# Designing a minibinder against a response regulatory domain

The target, a response regulatory domain-containing protein from an Acidobacteriota bacterium: MPLVRNMPPKIKIVLVMAQERRLPLLDALESCGIEVLPVCNCNEARRMLEAQPVQAVVTDAVLHDGDWRRVLEIVEQGRRRIEVVVCSRLGDPKLWLDVLEQGGYDVLVQPYQREEIKRIVEAAAARSYIRPPAQARSHKPNAARAAVAG

The starting binder, 65 residues long: SSPYDSFTREDLVEKLKLLHEAIAEKGSQTALNFVPSIEEYLNKHRPEDKEIQDLLKGVVEVANQ

Co-folded model of the target and the binder:
Amino acid sequence: MPLVRNMPPKIKIVLVMAQERRLPLLDALESCGIEVLPVCNCNEARRMLEAQPVQAVVTDAVLHDGDWRRVLEIVEQGRRRIEVVVCSRLGDPKLWLDVLEQGGYDVLVQPYQREEIKRIVEAAAARSYIRPPAQARSHKPNAARAAVAG
Amino acid sequence: SSPYDSFTREDLVEKLKLLHEAIAEKGSQTALNFVPSIEEYLNKHRPEDKEIQDLLKGVVEVANQ
């Protein structure tokens, strides 16, 4: 149970995208109260994901050192289930079908609509946030377990 | 002329299953946005393909929920 004036944690995401392409997404995501951790490429995404617990990844389809497939690989190497949303300039059904086939969550298509960004990213984040460690009643009656795991 | 012309029948079957799953389980807006175009394509190009039409019906049903 949250004990502090806490709602569920704000959604925090990594945005993997060259700096010049970010503004439309940043504006929309921040207006929804989403905390965005922008990085420029796959290598930075790996480092950020290792450093920050995030609920979703939003990535450009093509990056300077790889593409959305490499971002998926990086995310799959982690223990948390984190959904990946891929951004595309065009409504290309080949791209989004490939993304879904490889285990990506969805594609955002330019021109981005704020309501669509919000819905897709929040839905992706909610699936990652729900990933169980366990049902609440699976806590052992022995509290010592929780104190040790840290 | 259609973006779907480059897909084999096998691709279309697999893509319909992916579409269904994306809509039913994820509520994917992008998947929903593609439903009208793939429906139009399949009804025009494969109207007598029972397996494809059954899968398409399932996709349309979840899209309308």

The target site includes a helical stretch bearing Pro93, Lys94, Trp96, Leu97, Leu100 and Glu101, a loop and strand running from Gly104 to Val109, and helical residues Glu116, Arg119 and Ile120. Throughout, residues numbered up to 65 are the binder's, and higher numbers are the target's.

Nothing here has been measured: all structures and effects on binding are computed. Each mutant is made from and compared with the best design so far, called the reference. The first reference is the starting binder, which has no reliable placement on the target.

## Arg26, Ser29 and His34

What happens with arginine in place of Lys26, serine in place of Gln29 and histidine in place of Phe34? Predicted binding is essentially unchanged. Neither design docks convincingly, so these mutations in helices 1 and 2 reveal little about side-chain preferences. The starting binder remains the reference.

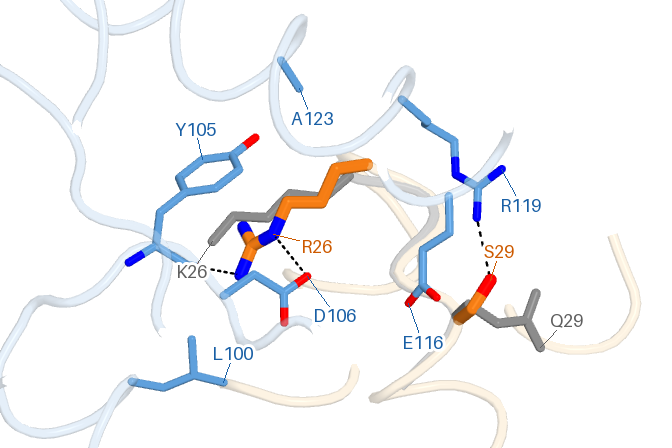
Lys26 to arginine and Gln29 to serine near target Tyr105, Asp106 and Glu116, with old side chains gray, new ones orange and target residues blue. The close-ups each come from a single predicted structure, whose polar contacts are dashed; the text follows the consensus of the predictions, so the two can differ.

## Glu11, Leu14 and Lys24

How does helix 1 fare with glutamate in place of Asp11, leucine in place of Glu14 and lysine in place of Ala24? Predicted binding is improved, and this mutant becomes the reference. The binder now has a defined pose, in which Leu14 rests against target Leu97 and Glu101, Glu11 grazes Leu97, and Lys24 makes no lasting contact. Leucine plausibly suits a nonpolar neighbour and removes an acid near Glu101, but the three mutations share the credit.

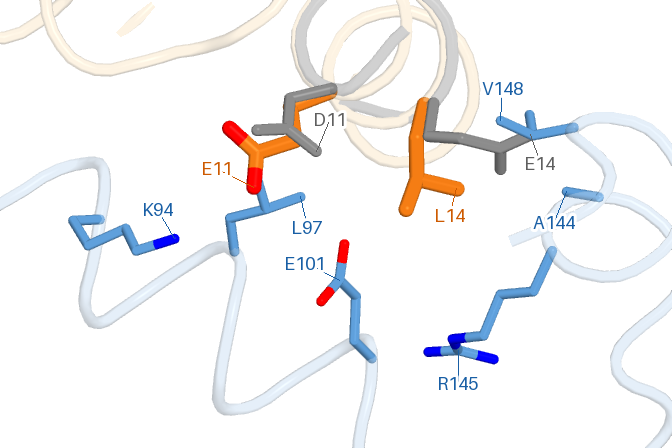
Glu14 to leucine and Asp11 to glutamate near target Lys94, Leu97 and Glu101.

## Asp26

What does aspartate in place of Lys26 do? It leaves predicted binding reduced. Lys26, in helix 1, lies against target Tyr105 and hydrogen bonds to its backbone. Aspartate keeps no stable contact, and the binder adopts another pose. A short acid probably cannot replace lysine's reach or its ability to donate a hydrogen bond.

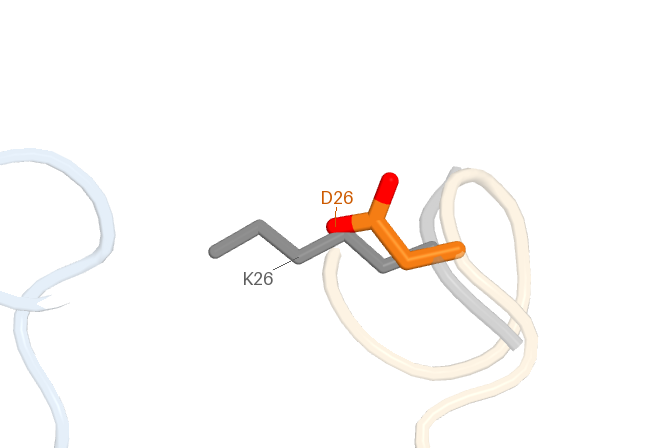
Lys26 to aspartate, with no target residue near enough to draw.

## Arg11

What follows from arginine in place of Glu11? Predicted binding is sharply reduced. Glu11 only brushes target Leu97, yet the mutant has no dependable pose. That faint contact does not explain the loss, though the new positive charge may sit poorly near target Lys94.

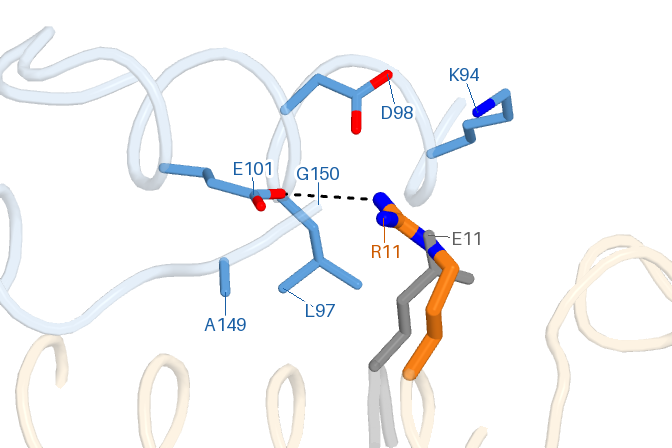
Glu11 to arginine near target Lys94, Leu97, Asp98 and Glu101.

## Trp17, Gln18 and Met31

How does the binder respond to tryptophan in place of Lys17, glutamine in place of Leu18 and methionine in place of Ala31? Predicted binding is greatly reduced. In the reference, Lys17 skims target Ala147, Leu18 sits against Trp96 and Leu100, and Ala31 meets Trp96 from helix 2. The mutant cannot be placed reliably. Polarity at 18 or crowding at 31 could each disturb this nonpolar patch, and their effects are not separated.

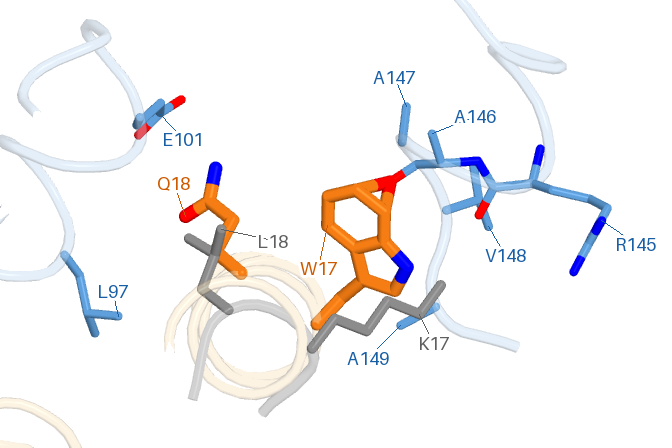
Leu18 to glutamine and Lys17 to tryptophan near target Leu97, Glu101 and Ala147.

## Ile3, Gln26 and Asn29

What about isoleucine in place of Pro3, glutamine in place of Lys26 and asparagine in place of Gln29? Predicted binding is much reduced, and the pose becomes uncertain. Pro3, in the opening loop, normally touches target Pro93, and Lys26 holds Tyr105. Gln29 leans on Glu116 and hydrogen bonds to it through its own backbone. With both ends of the interface altered, no single mutation can be blamed.

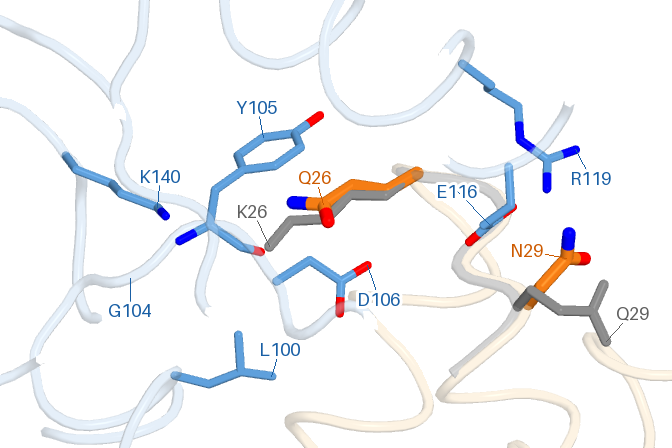
Lys26 to glutamine and Gln29 to asparagine near target Tyr105, Asp106 and Glu116.

## Met7, Arg18 and Tyr34

What comes of methionine in place of Phe7, arginine in place of Leu18 and tyrosine in place of Phe34? The result is heavily reduced predicted binding, with no clear pose. In the reference, Phe7 reaches from the opening loop to target Pro93, Lys94 and Leu97, while Phe34 in helix 2 covers Gly91, Asp92, Pro93 and Trp96. Both rings change, and a charge enters Leu18's nonpolar surroundings. Any of these might contribute.

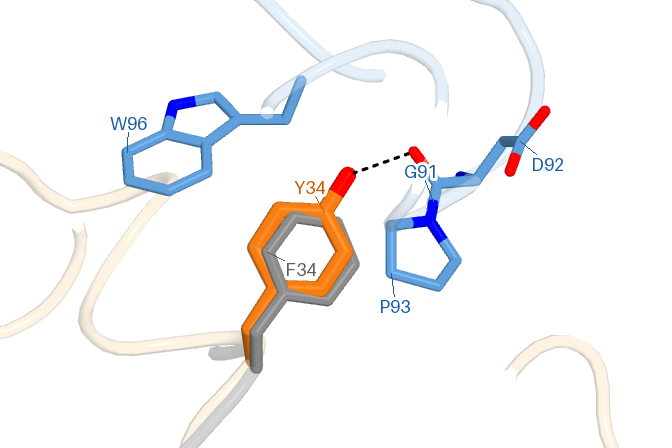
Phe34 to tyrosine near target Gly91, Asp92, Pro93 and Trp96.

## Tyr34

What does tyrosine in place of Phe34 do on its own? Predicted binding is reduced. One added hydroxyl is enough to make the docking unreliable. The phenylalanine ring probably fits closely against target Gly91, Asp92, Pro93 and Trp96, leaving little room for a polar tip that needs a hydrogen-bond partner.

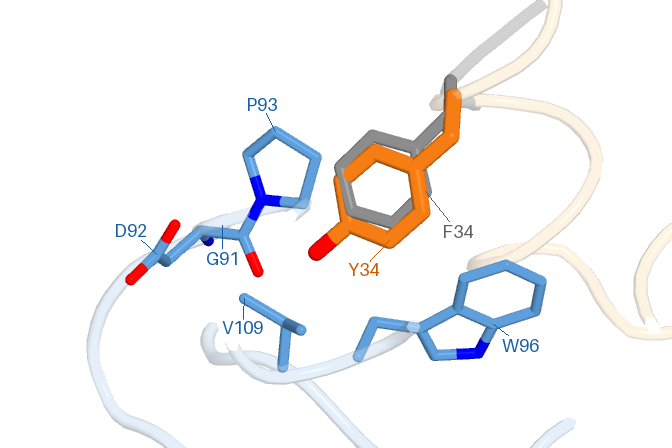
Phe34 to tyrosine near target Gly91, Pro93, Trp96 and Val109.

## Ala11, Val14 and Arg17

How do alanine in place of Glu11, valine in place of Leu14 and arginine in place of Lys17 affect the design? Together they give reduced predicted binding. The mutant has no settled pose. Valine is shorter than leucine and less suited to a helix, so it may fail to reach target Leu97 and Glu101 as Leu14 does. Losing the acid at 11 or altering the peripheral Lys17 could also matter.

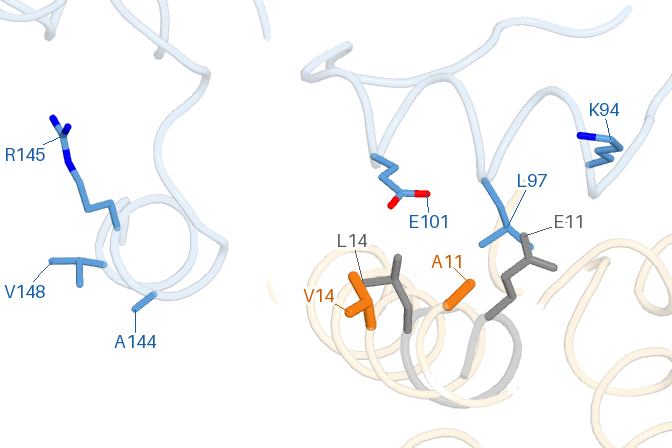
Leu14 to valine and Glu11 to alanine near target Lys94, Leu97 and Glu101.

## Glu18

What is the effect of glutamate in place of Leu18? Predicted binding is strongly reduced. Leucine's packing against target Trp96 and Leu100 gives way to an uncertain pose. Burying a carboxylate there is likely costly, particularly with target Glu101 nearby. This single mutation supports a nonpolar role for position 18, consistent with the mutants containing glutamine or arginine there.

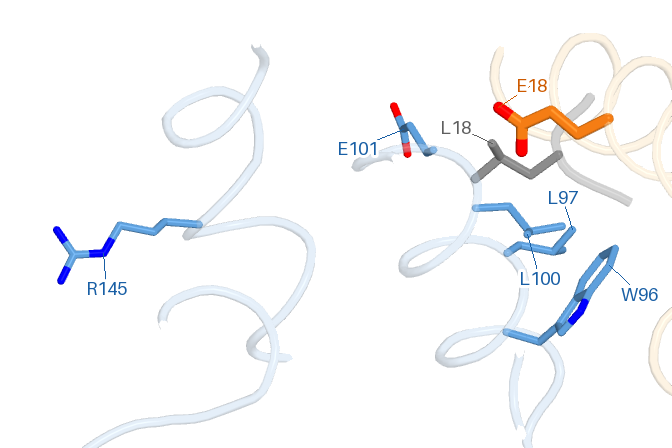
Leu18 to glutamate near target Trp96, Leu100 and Glu101.

## Arg20, Pro58 and Ile60

What happens with arginine in place of His20, proline in place of Gly58 and isoleucine in place of Val60? Predicted binding is greatly improved, and all three mutations pass into the new reference. Position 20 in helix 1 and positions 58 and 60 in helix 3 make no sustained target contact, before or after.

Elsewhere, Glu11 settles against target Leu97 and the backbone of Gly27 gains a hydrogen bond to Arg119, while Thr30 stops packing against Val107. These small shifts do not readily explain the gain. An indirect effect through the binder's fold is possible, and no mutation can be singled out.

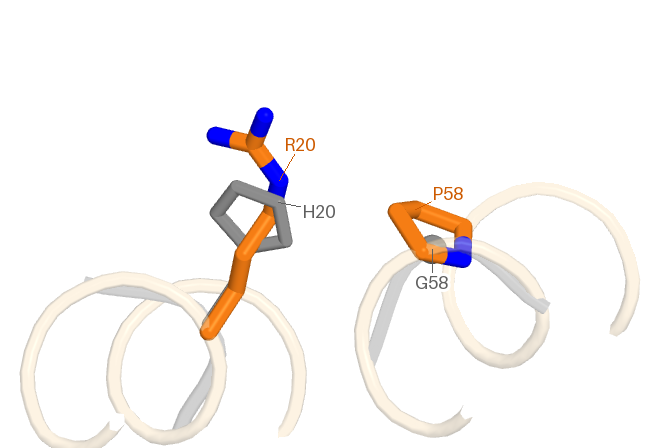
His20 to arginine and Gly58 to proline, with no target residue near enough to draw.

## Phe4, Met18 and Glu22

How does the binder fare with phenylalanine in place of Tyr4, methionine in place of Leu18 and glutamate in place of Ala22? Predicted binding ends up far reduced, without a credible pose. In the reference, Tyr4 touches target Pro93, and both Leu18 and Ala22 meet Trp96. A large, charged residue at 22 seems a poor match for that ring, although the two milder mutations may also contribute.

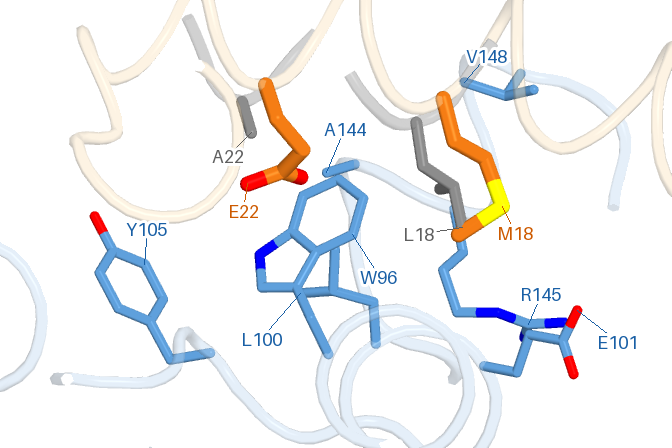
Leu18 to methionine and Ala22 to glutamate near target Trp96, Leu100 and Tyr105.

## Phe4, Met19 and Tyr34

What about phenylalanine in place of Tyr4, methionine in place of Leu19 and tyrosine in place of Phe34? Predicted binding is severely reduced. The three original residues lie against target Pro93, Trp96 or both, and the mutant finds no firm placement. Tyr34 is unfavorable alone in an earlier reference, so the cost of the other two mutations remains unknown.

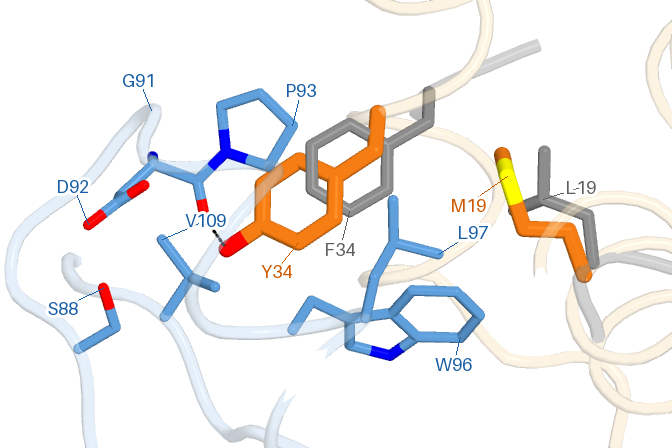
Phe34 to tyrosine and Leu19 to methionine near target Pro93, Trp96 and Leu97.

## Glu26

What does glutamate in place of Lys26 bring? Predicted binding is reduced by a wide margin, and the pose is no longer trustworthy. Here Lys26 packs against target Tyr105, hydrogen bonds to its backbone, and uses its own backbone to bond with Arg119. Glutamate is longer than aspartate but also lacks a side-chain donor, suggesting that added reach is not enough.

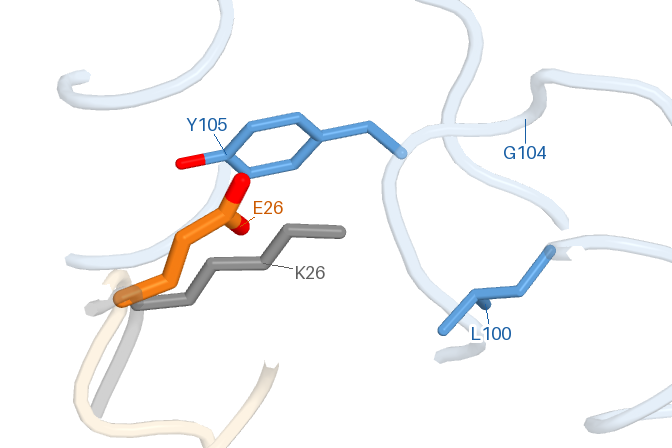
Lys26 to glutamate near target Leu100, Gly104 and Tyr105.

## Trp30, Trp31 and Tyr34

How does helix 2 respond to tryptophan in place of both Thr30 and Ala31, with tyrosine in place of Phe34? Predicted binding is drastically reduced. All three original residues contact target Trp96, and Thr30 also hydrogen bonds to the backbone of Val107. The mutant has no well-defined pose. Two bulky rings may overfill spaces suited to small residues, but the accompanying Tyr34 clouds that reading.

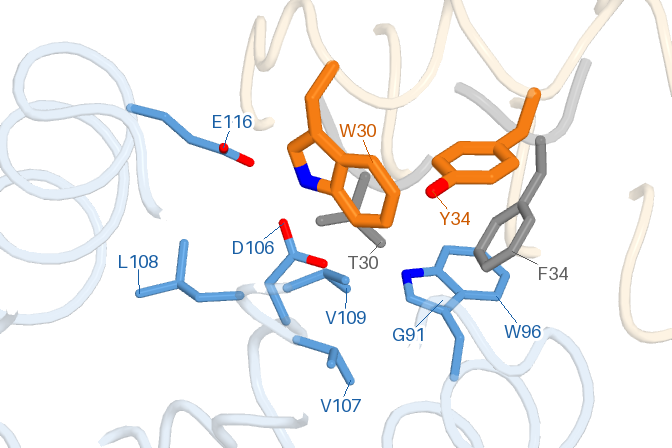
Thr30 to tryptophan and Phe34 to tyrosine near target Trp96, Val107 and Val109.

## Arg26

What happens with arginine in place of Lys26 as the only mutation? Predicted binding is greatly reduced. Arginine still lies against target Tyr105 but loses the hydrogen bonds to its backbone and to Arg119. Along helix 1, Lys15 gains salt bridges to target Asp98 and Glu101, and Leu18 gains contact with Glu101. Meanwhile Phe7 leaves Pro93, and Glu11 and Leu14 leave Leu97.

Lysine's shape therefore seems to matter as well as its charge. The earlier mutant containing Arg26 probably shows no penalty because its reference has no established pose to disturb.

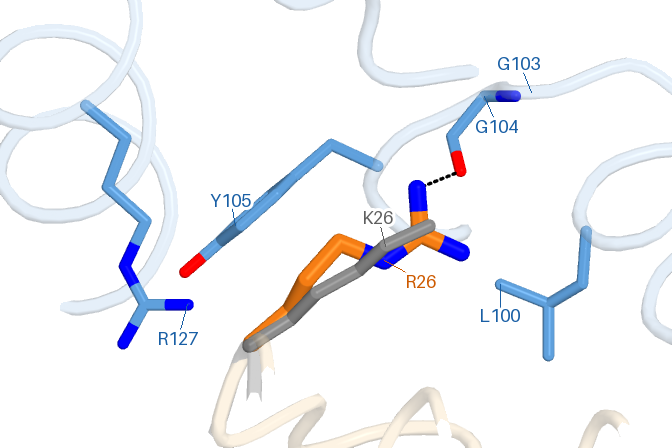
Lys26 to arginine near target Leu100, Gly104 and Tyr105.

## Phe15

What follows from phenylalanine in place of Lys15? Predicted binding is strongly improved, making this mutant the reference. Lysine, in helix 1, lies against target Pro93 and Trp96 and hydrogen bonds to the Pro93 backbone. Phenylalanine gives up that bond, keeps both packing partners and adds Leu97. Covering this nonpolar patch with a ring, with no charge to bury, appears to outweigh the lost bond.

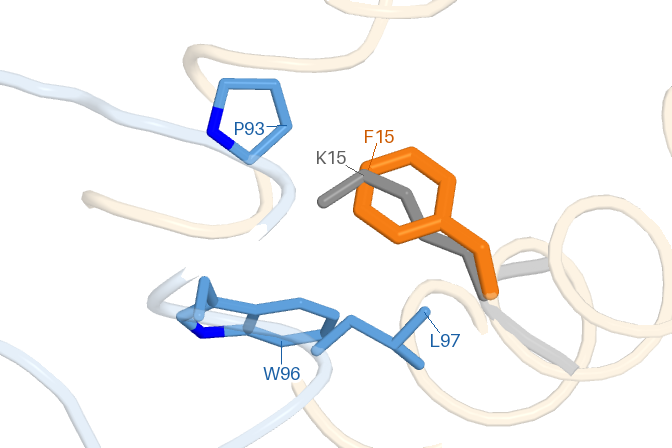
Lys15 to phenylalanine near target Pro93, Trp96 and Leu97.

## Asp11, Lys15 and Met53

What comes of aspartate in place of Glu11, lysine in place of Phe15 and methionine in place of Gln53? Predicted binding is sharply reduced. In the reference, Glu11 forms a salt bridge with target Lys94 and rests on Leu97, whereas Asp11 ends up near the like-charged Glu101. Lys15 leaves Pro93 and Trp96, packs against Leu97, hydrogen bonds to its backbone and pairs with Asp98 and Glu101. Position 53, in helix 3, stays clear of the target.

Phe7 also loses Pro93, Leu14 loses Leu97, and Leu18 loses Trp96. As with Arg26, the new salt bridges apparently cannot repay the lost packing. Undoing Phe15 probably contributes, though Asp11 may too.

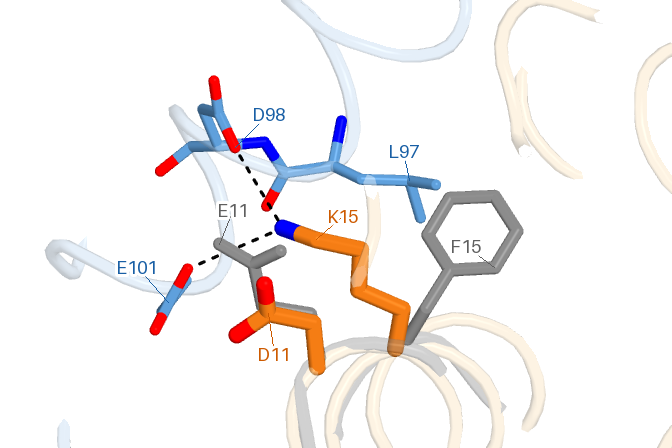
Phe15 to lysine and Glu11 to aspartate near target Leu97, Asp98 and Glu101.

## What this target wants from a binder

The best design carries Glu11, Leu14, Phe15, Arg20, Lys24, Pro58 and Ile60. It has a confidently modelled interface and much better predicted binding than the start.

Its sequence: SSPYDSFTREELVLFLKLLREAIKEKGSQTALNFVPSIEEYLNKHRPEDKEIQDLLKPVIEVANQ

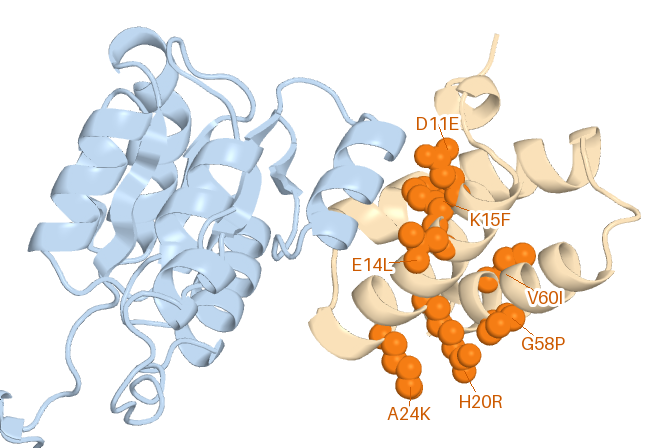
The final complex, with the target pale blue, the binder pale orange and side chains that differ from the start shown as orange spheres.

The predictions favor close nonpolar cover for target Pro93, Trp96, Leu97 and Leu100. Single mutations support phenylalanine at binder positions 15 and 34 and leucine at 18. Pro3, Tyr4, Phe7, Leu14 and Leu19 extend this surface, while the small Ala22, Thr30 and Ala31 fit against Trp96, though these positions are tested only in combination.

Around that core, the predictions favor glutamate at 11, pairing with target Lys94, and specifically lysine at 26, bonding to the Tyr105 backbone. In the final model, the backbone of Gly27 bonds to target Arg119, Ser28 to Asp106, and Thr30 to the Val107 backbone, while Gln29 rests on Glu116. Arg20, Pro58 and Ile60 are favored as a group despite lying off the interface.

The predictions weigh against charge at 15 or 18, a hydroxyl at 34, arginine at 11, acids or arginine at 26 and, less certainly, bulk at 22, 30 or 31. They also discourage salt bridges to target Asp98 and Glu101 that come at the expense of packing on the nonpolar patch.